How can a small protein grip a surface where greasy side chains lie among charged ones, and where part of the backbone offers hydrogen bonds of its own? That is the problem posed by this site on NarJ, a probable nitrate reductase molybdenum cofactor assembly chaperone from Bacillus subtilis. A 68-residue minibinder meets it with its third helix and a short strand near its C terminus. All structures and binding outcomes here come from computation, and none has been measured.

The target sequence is: MNTTDRQITFSALSCLLSYPDEEWRAELPDWKALIQEIGNRQIREKLLHFFETSASYSPEALIEHYVYTFDFGKKTNMYVTYFNSGEQRERGIELLHLKNTYEQSGFLPTEKELPDYLPLMLEFAAAAEIEAARSVFEKYLSNVRELASRLEKNDSIYAELLHVLLAALENIGVRESVEGAVQA

The starting binder is: SKKAVIERLLKRIESEPDPDAREAVRQFIAAVQNGELDLTEDEIERGVDFIIAFFRMQKKAARRLYRQ

This is the structural model for those sequences.
């Protein structure tokens, strides 16, 4: 996957996984035009299929689906470290590590979002050097897989976007971290 | 002609507010003019359109991270 395809894929995923308001809908034609030029056929076709699936919903029904899935779904939220531990202290350490990763790459994350918010992580993966993009997801690859699995079980249209994310991570060479592999 | 299309596109890009998009378009057009890229008039215009759209949508996607 070349740099341009990576940038389009991760930035599109960041935006498509955001709340589907009027601005989100107004941006779809521009995203669709860029996605058509992605060289990777699997990623391109899955992203384009999401536009077809989302179009089968009224705007109100799509918002309802999003809120039900990510705001009320106890096991399908967008905060990647939410389910890693039963203690807030341990999650606080992971959040600080993510913030430090962004800052070491020359980015200052907004104070208005937690640094493990998936659309924010995707913004980073689009904008940063490829090595930094790999490193932010290596530690959380299993979390992304689990979220995808839970979305599939719920028959959510967002499962397809998580499958695109997993395919893109594989294509840029993301592997589970050595730390995570030892614990298995 | 390619020369006329290029002149129109270079004039058009001067009104593009994003300096990174303008520089990328200038480099693309220079490669066409130097013979490094052998493109039709339509391919040149589509290439410029893609570059502008790419930079616009990358800027729109940058919502939560600030480059220092």
């Amino acid at each position: 996957m070349n740099t341009t395809d990576r940038q389009i894929t991760f930035s599109a995923l960041s935006c498509l996984l955001s709340y589907p308001d009027e601005e989100w809908r107004a941006e779809l034609p521009d995203w669709k035009a860029l996605i058509q030029e992605i060289g990777n056929r699997q990623i391109r076709e899955k992203l384009l299929h999401f536009f077809e699936t989302s179009a089968s919903y009224s705007p109100e029904a799509l918002i309802e689906h999003y809120v039900y899935t990510f705001d009320f779904g106890k096991k399908t939220n967008m905060y990647v470290t939410y389910f890693n531990s039963g203690e807030q202290r341990e999650r606080g350490i992971e959040l600080l590590h993510l913030k430090n990763t962004y800052e070491q790459s020359g980015f200052l994350p907004t104070e208005k979002e937690l640094p493990d918010y998936l659309p924010l992580m995707l913004e980073f993966a689009a904008a940063a050097e490829i090595e930094a993009a790999r490193s932010v997801f290596e530690k959380y690859l299993s979390n992304v897989r689990e979220l995808a699995s839970r979305l599939e079980k719920n028959d959510s249209i967002y499962a397809e976007l998580l499958h695109v994310l997993l395919a893109a991570l594989e294509n840029i060479g993301v592997r589970e971290s050595v730390e995570g592999a030892v614990q298995a | 002609s390619k020369k006329a299309v290029i002149e129109r596109l270079l004039k058009r890009i001067e009104s593009e507010p994003d300096p990174d998009a303008r520089e990328a378009v200038r480099q693309f057009i220079a490669a066409v003019q130097n013979g490094e890229l052998d493109l039709t008039e339509d391919e040149i215009e589509r290439g410029v359109d893609f570059i502008i759209a790419f930079f616009r949508m990358q800027k729109k996607a940058a919502r939560r991270l600030y480059r220092q």

Each trial alters the current lead, the best design so far, and is judged against it.

## Trial 1: Position 36

What comes of aspartate in place of Glu36, a binder loop residue with no steady target contact? Predicted binding is about the same, so the starting design remains the current lead. The shorter side chain keeps the negative charge and likewise stays clear of the target.

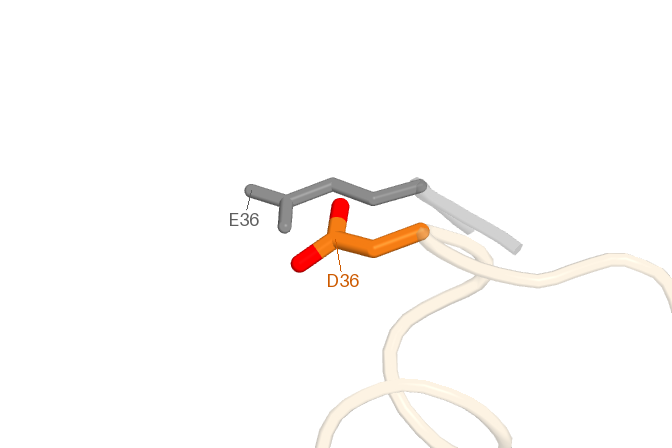
Aspartate replaces binder Glu36, with the old side chain gray and the new one orange; target residues, blue in these close-ups, are too distant to appear here. These views use one predicted model apiece and draw its polar contacts as dashes; a bond that most other predictions lack is treated as absent in the text.

## Trial 2: Position 54

The binder's Phe54, on the third helix, rests against target Thr4, Gln7 and Ile8. How does methionine fare in its place? It makes little predicted difference and is not kept. The flexible chain touches target Ile8 and Leu34, apparently trading one set of hydrophobic contacts for a comparable one.

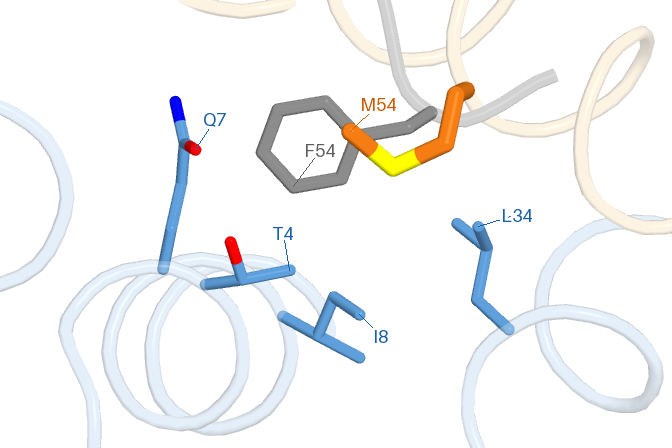
Methionine replaces binder Phe54 near target Thr4, Gln7, Ile8 and Leu34.

## Trial 3: Positions 57 and 66

Binder Met57 touches target Glu27, Asp30, Trp31 and Leu34, while binder Tyr66 lies against target Thr110 and pairs its backbone with target Leu108. What follows from valine in place of Met57 and serine in place of Tyr66?

The prediction hardly moves, and neither is retained. Valine still reaches target Trp31 and Leu34. Serine loses the side-chain packing but preserves the backbone hydrogen bond, which needs no aromatic ring.

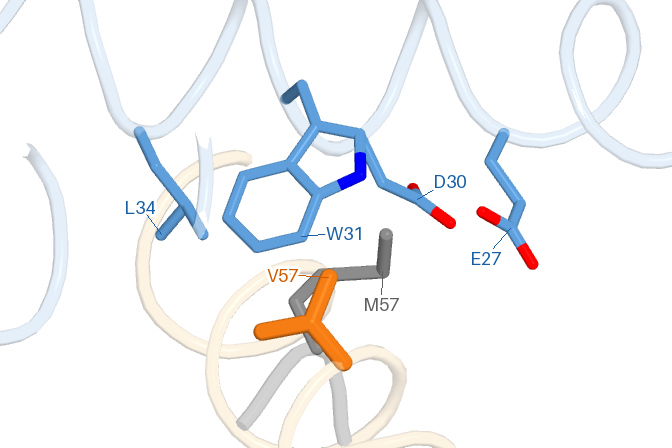
Valine replaces binder Met57 near target Glu27, Asp30, Trp31 and Leu34.

## Trial 4: Position 54

What does tyrosine do in place of Phe54, the binder ring beside target Thr4, Gln7 and Ile8? This design is predicted to bind far more tightly and becomes the current lead.

The ring, now carrying a hydroxyl, lies against target Thr4 and Leu34. Elsewhere, binder Arg46 forms a salt bridge with target Glu37, binder Ala53 meets target Asp30, and binder Met57 reaches target Gln7. The helix may have settled differently, but the Arg46 and Ala53 contacts also appear in trials 2 and 3 without benefit. The contacts do not explain so large a gain.

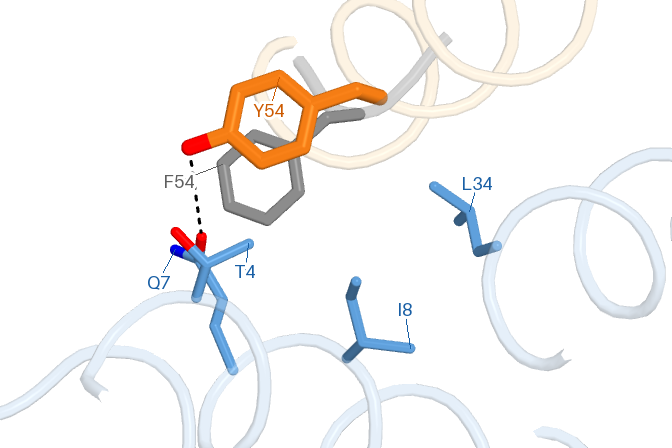
Tyrosine replaces binder Phe54 near target Thr4, Gln7, Ile8 and Leu34.

## Trial 5: Position 67

On the binder's strand, Arg67 leans on target Phe107. Does methionine in its place change anything? Predicted binding holds level, and arginine stays. Methionine touches the same ring, suggesting that this contact does not depend on a positive charge.

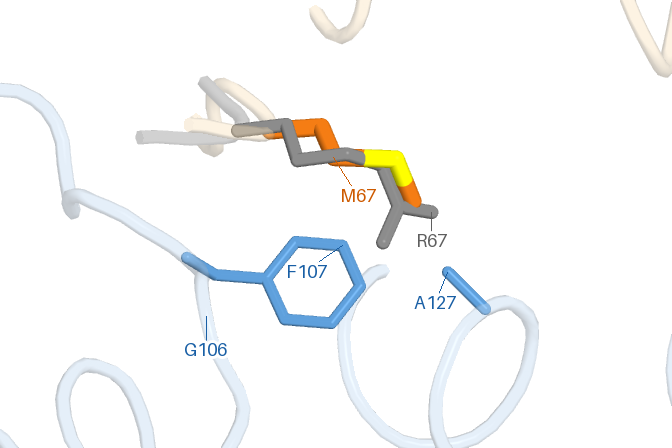
Methionine replaces binder Arg67 near target Gly106, Phe107 and Ala127.

## Trial 6: Position 67

What about tyrosine in place of Arg67, again opposite target Phe107? There is no clear predicted gain or loss, and the current lead stands. Tyrosine also contacts that ring, so this spot seems to accept charged, flexible nonpolar and aromatic side chains alike.

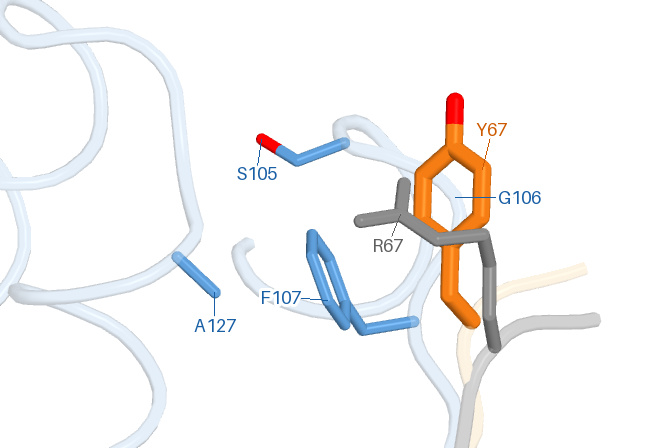
Tyrosine replaces binder Arg67 near target Ser105, Gly106, Phe107 and Ala127.

## Trial 7: Positions 27 and 61

In the current lead, neither Gln27 on the second helix nor Ala61 on the third touches the target steadily. What happens with glutamate in place of Gln27 and isoleucine in place of Ala61?

The pair gives a slight predicted gain, and both are carried forward. The glutamate makes no steady contact, whereas the isoleucine reaches target Gln7, Ala126 and Ala127. Its branched chain plausibly fills space that alanine leaves open, though this trial cannot separate the two substitutions.

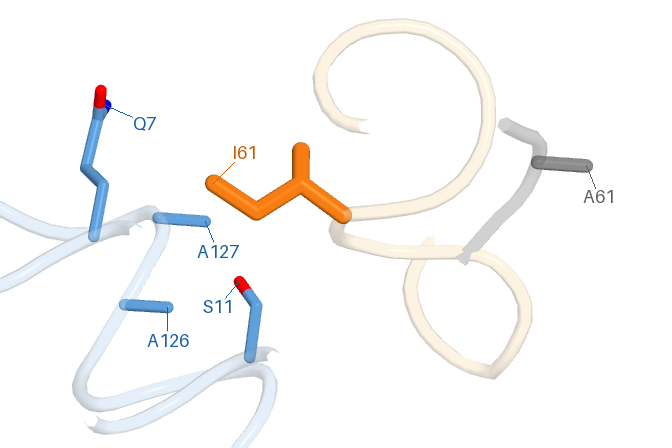
Isoleucine replaces binder Ala61 near target Gln7, Ser11, Ala126 and Ala127, with the old binder laid onto the new pose.

## Trial 8: Positions 54 and 68

Binder Tyr54 now only grazes target Thr4, Gln7 and Leu34. The binder's terminal Gln68 touches target Gly106 and Leu108, with a backbone hydrogen bond to the glycine. How does the design respond to leucine in place of Tyr54 and tyrosine in place of Gln68?

It is predicted to bind more weakly and is dropped. Leucine meets target Leu34, and the new tyrosine adds target Phe107 and a hydrogen bond to the backbone of target Glu103. However, binder Phe50 leaves target Ile8, and binder Gln58 loses its hydrogen bond to target Gln7. Losses along the helix may outweigh additions at the tail.

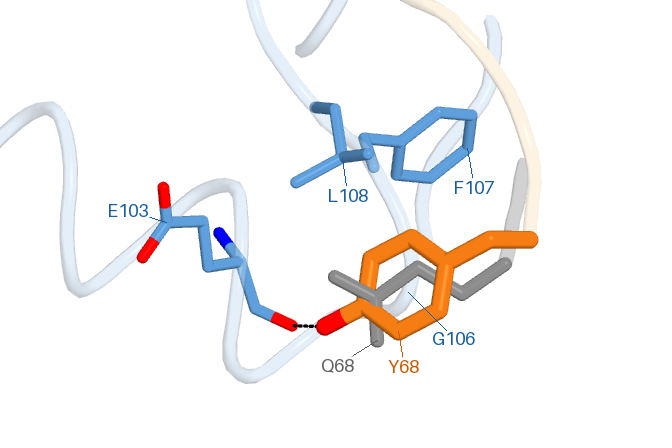
Tyrosine replaces binder Gln68 near target Glu103, Gly106, Phe107 and Leu108.

## Trial 9: Position 49

Binder Asp49 just brushes target Ala33. What is the effect of tryptophan in its place? The result is a predicted loss, so aspartate remains. Tryptophan also only skims that alanine, while binder Arg56 loses its packing against target Asp30. A large hydrophobic ring probably earns little where it has so little to cover.

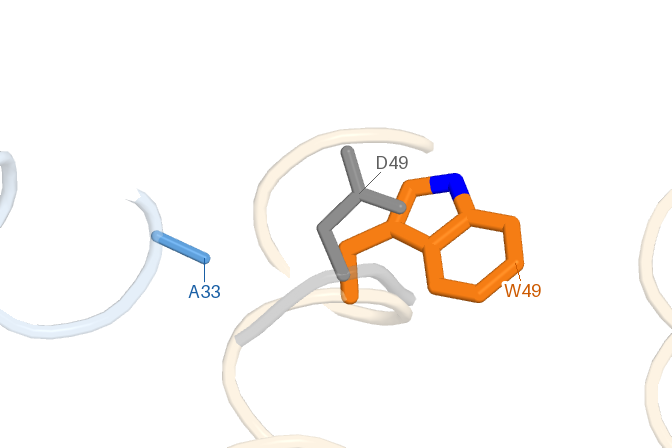
Tryptophan replaces binder Asp49 near target Ala33.

## Trial 10: Position 54

What if phenylalanine returns in place of Tyr54, which lightly touches target Thr4, Gln7 and Leu34? Predicted binding is essentially unchanged, and tyrosine is kept. Phenylalanine rests on target Thr4 and Leu34, as tyrosine does in trial 4. The hydroxyl thus seems dispensable in the current lead, a sign that a substitution's value can depend on the rest of the sequence.

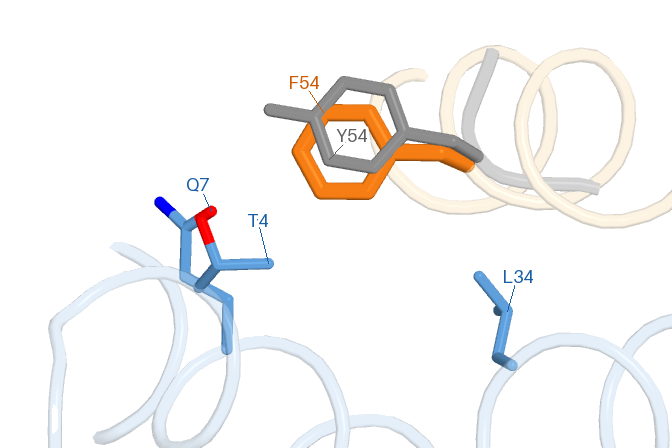
Phenylalanine replaces binder Tyr54 near target Thr4, Gln7 and Leu34.

## Trial 11: Position 56

Binder Arg56 lies against target Asp30 and forms a salt bridge with it. How does histidine do in its place? The variant is predicted to bind slightly more weakly and is set aside. Histidine still touches the aspartate and hydrogen-bonds to it, but is mostly uncharged at neutral pH, so it probably supplies less attraction.

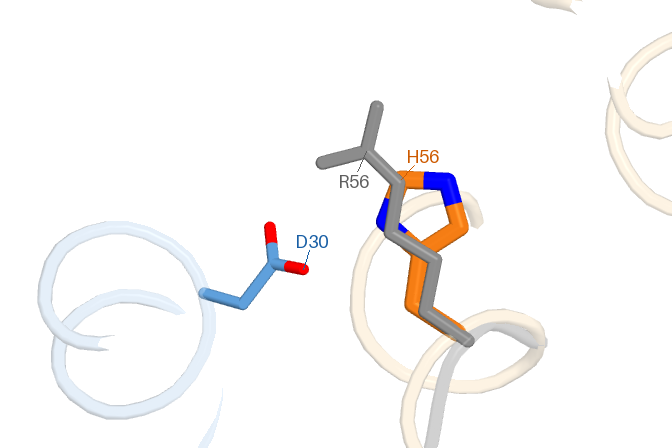
Histidine replaces binder Arg56 near target Asp30.

## Trial 12: Positions 53 and 63

Binder Ala53 sits against target Asp30 and Leu34, and binder Arg63 makes a backbone hydrogen bond with target Glu123. What results from tyrosine in place of Ala53 and lysine in place of Arg63?

A large predicted loss rules out the pair. The binder cannot be placed reliably, so its new contacts are unknown. A bulky ring may not fit where alanine's methyl group does, but the lysine could also contribute.

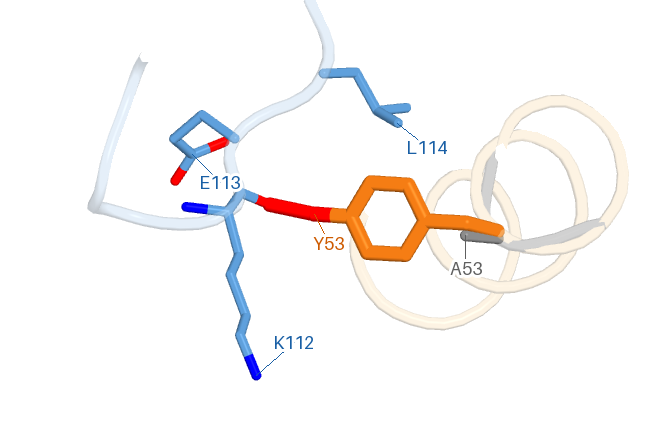
Tyrosine replaces binder Ala53, with the old binder laid onto the new pose and target Lys112, Glu113 and Leu114 drawn.

## Trial 13: Position 68

What does methionine bring in place of Gln68, the binder's neighbor to target Gly106 and Leu108? Predicted binding stays much as it is, and glutamine remains. Methionine keeps the backbone hydrogen bond to target Gly106 and spreads onto target Glu103 and Phe107. Extra packing may count for little at a chain end, which tends to be mobile.

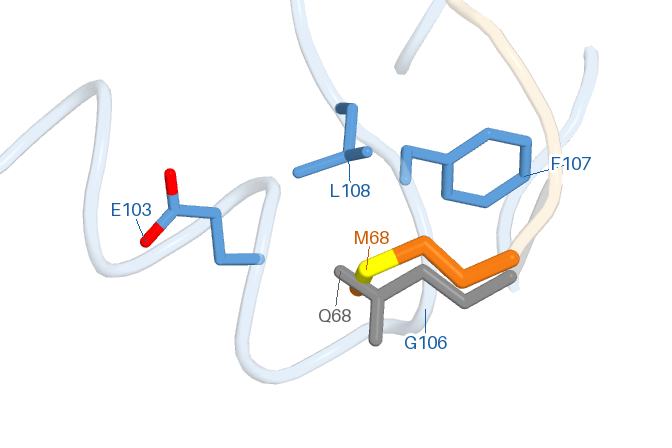
Methionine replaces binder Gln68 near target Glu103, Gly106, Phe107 and Leu108.

## Trial 14: Positions 56 and 64

Binder Arg56 and Arg64 form salt bridges with target Asp30 and Glu123, respectively, and Arg64 also touches target Thr110, Tyr117 and Leu120. What happens with tyrosine in place of each arginine?

The design is predicted to bind more weakly, so both arginines stay. Binder Tyr56 hydrogen-bonds to target Glu27, while binder Tyr64 keeps the backbone pairing with target Thr110 and contacts target Glu113, Tyr117, Pro119, Leu120 and Glu123. Both salt bridges are gone, however. Neutral rings likely suit these acidic surroundings less well, though each substitution's share is unknown.

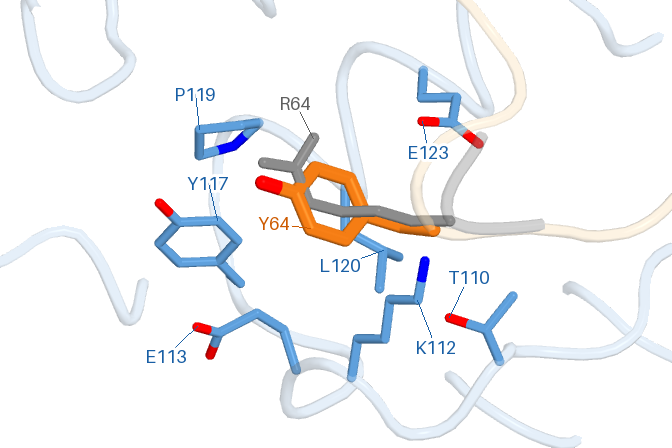
Tyrosine replaces binder Arg64 near target residues including Thr110, Glu113, Tyr117, Leu120 and Glu123.

## Trial 15: Position 50

Binder Phe50 covers target Ile8, Leu34 and Glu37. How does asparagine fare in its place? The predicted loss is large, and phenylalanine is retained. No dependable bound arrangement emerges. A small polar amide presumably cannot shield the target's isoleucine and leucine from water as the ring does, which suggests that Phe50 anchors the helix.

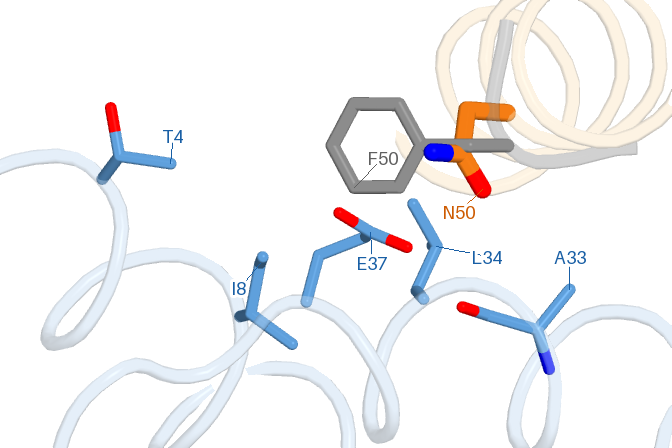
Asparagine replaces binder Phe50 near target Thr4, Ile8, Ala33, Leu34 and Glu37.

## Trial 16: Position 61

What if alanine returns in place of Ile61, which touches target Gln7, Ala126 and Ala127? This brings a predicted loss, and isoleucine stays. Alanine again makes no steady contact. Because the binder's Glu27 is still present, this trial isolates position 61 and supports the idea that the larger side chain contributes to the gain in trial 7.

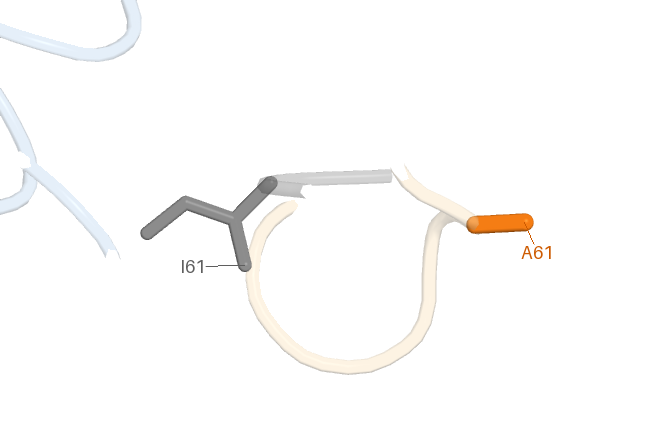
Alanine replaces binder Ile61, with the old binder laid onto the new pose and no target residue near enough to draw.

## Trial 17: Position 54

Binder Tyr54 has only glancing contact with target Thr4, Gln7 and Leu34. What does leucine in its place do as a lone substitution? The variant is predicted to bind far more weakly and is discarded.

Leucine contacts target Leu34, but binder Gln58 again loses its hydrogen bond to target Gln7. Binder Ile61 also leaves target Ala126, and binder Arg63 loses its bond to target Glu123. Leucine's branched shape may seat the helix less well. The missing ring is not a sufficient explanation, since unbranched methionine matches phenylalanine in the starting design.

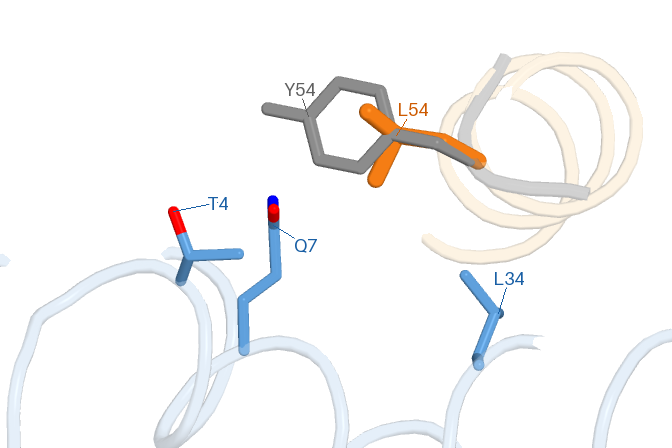
Leucine replaces binder Tyr54 near target Thr4, Gln7 and Leu34.

## Trial 18: Positions 60 and 62

Binder Lys60 forms a salt bridge with target Glu27, while binder Ala62 scarcely reaches target Glu123 and Ala127. What comes of tyrosine in place of Lys60 and histidine in place of Ala62?

The two designs are predicted to bind about equally, so the current lead stands. Tyrosine lies against target Glu27, Asp30 and Trp31 and hydrogen-bonds to the aspartate, while histidine only brushes target Glu123. The new contacts may offset the lost salt bridge.

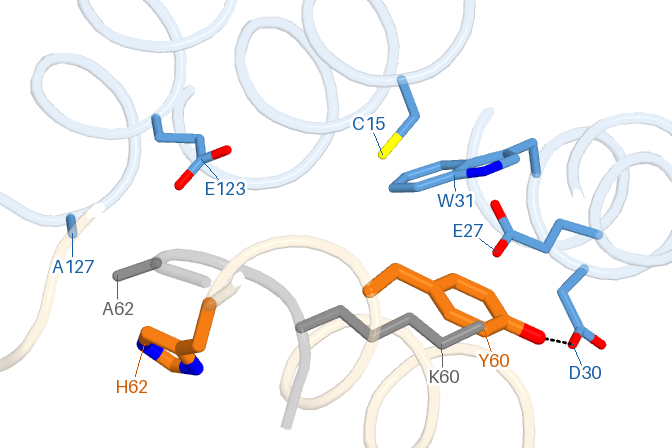
Tyrosine and histidine replace binder Lys60 and Ala62 near target Cys15, Glu27, Asp30, Trp31, Glu123 and Ala127.

## Trial 19: Position 65

On the binder's strand, Leu65 nestles among target Tyr102, Phe107, Pro109, Leu120, Glu123 and Phe124. What is the effect of tryptophan in its place? The design is predicted to bind slightly more tightly and becomes the current lead.

Tryptophan keeps these neighbors except target Tyr102 and adds target Leu108. Binder Arg64 gains a salt bridge with target Glu113, while binder Ile61 loses touch with target Gln7 and Ala126. The broad ring probably suits this largely hydrophobic pocket, with the losses elsewhere perhaps limiting the benefit.

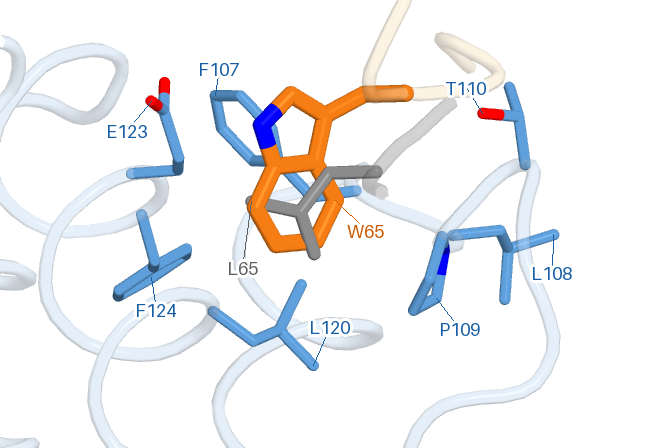
Tryptophan replaces binder Leu65 near target residues including Phe107, Leu108, Pro109, Leu120, Glu123 and Phe124.

The best design overall is: SKKAVIERLLKRIESEPDPDAREAVREFIAAVQNGELDLTEDEIERGVDFIIAYFRMQKKIARRWYRQ

It carries glutamate in place of Gln27, tyrosine in place of Phe54, isoleucine in place of Ala61 and tryptophan in place of Leu65. It is predicted to bind far more tightly than the starting binder, and its interface is modelled with confidence.

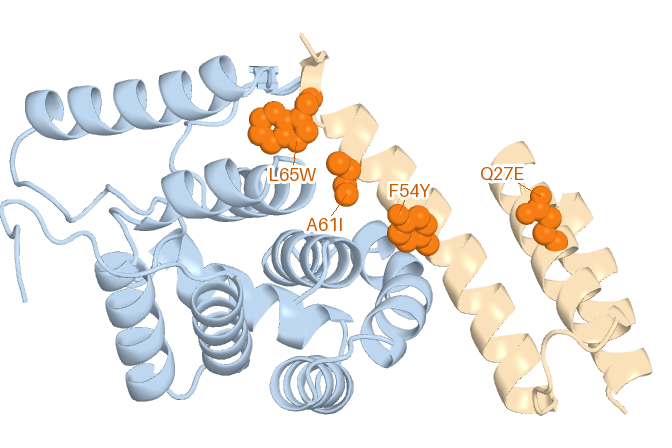
The final complex has the target in pale blue and the binder in pale orange, with side chains that differ from the start as orange spheres.

Against this target, the predictions favor a helix with a well-fitted hydrophobic face. Binder position 50 calls for a large nonpolar side chain such as phenylalanine over target Ile8 and Leu34, and position 61 does better with isoleucine than alanine near target Ala127. Position 54 favors tyrosine, with phenylalanine comparable in a later design. Binder Ala53 and Met57 complete this face.

Along the strand, the predictions favor a large hydrophobic residue at binder position 65, with tryptophan slightly ahead of leucine. Binder positions 64, 66 and 68 pair their backbones with target Thr110, Leu108 and Gly106, and positions 66 to 68 tolerate varied side chains. Arginines at binder positions 56 and 64 appear to suit the target's acidic residues.

The predictions argue against a small polar residue at binder position 50, leucine at 54, tryptophan at 49, and exchanging both of those arginines for tyrosine. Bulk at position 53 also deserves caution, although it is tested only alongside another substitution.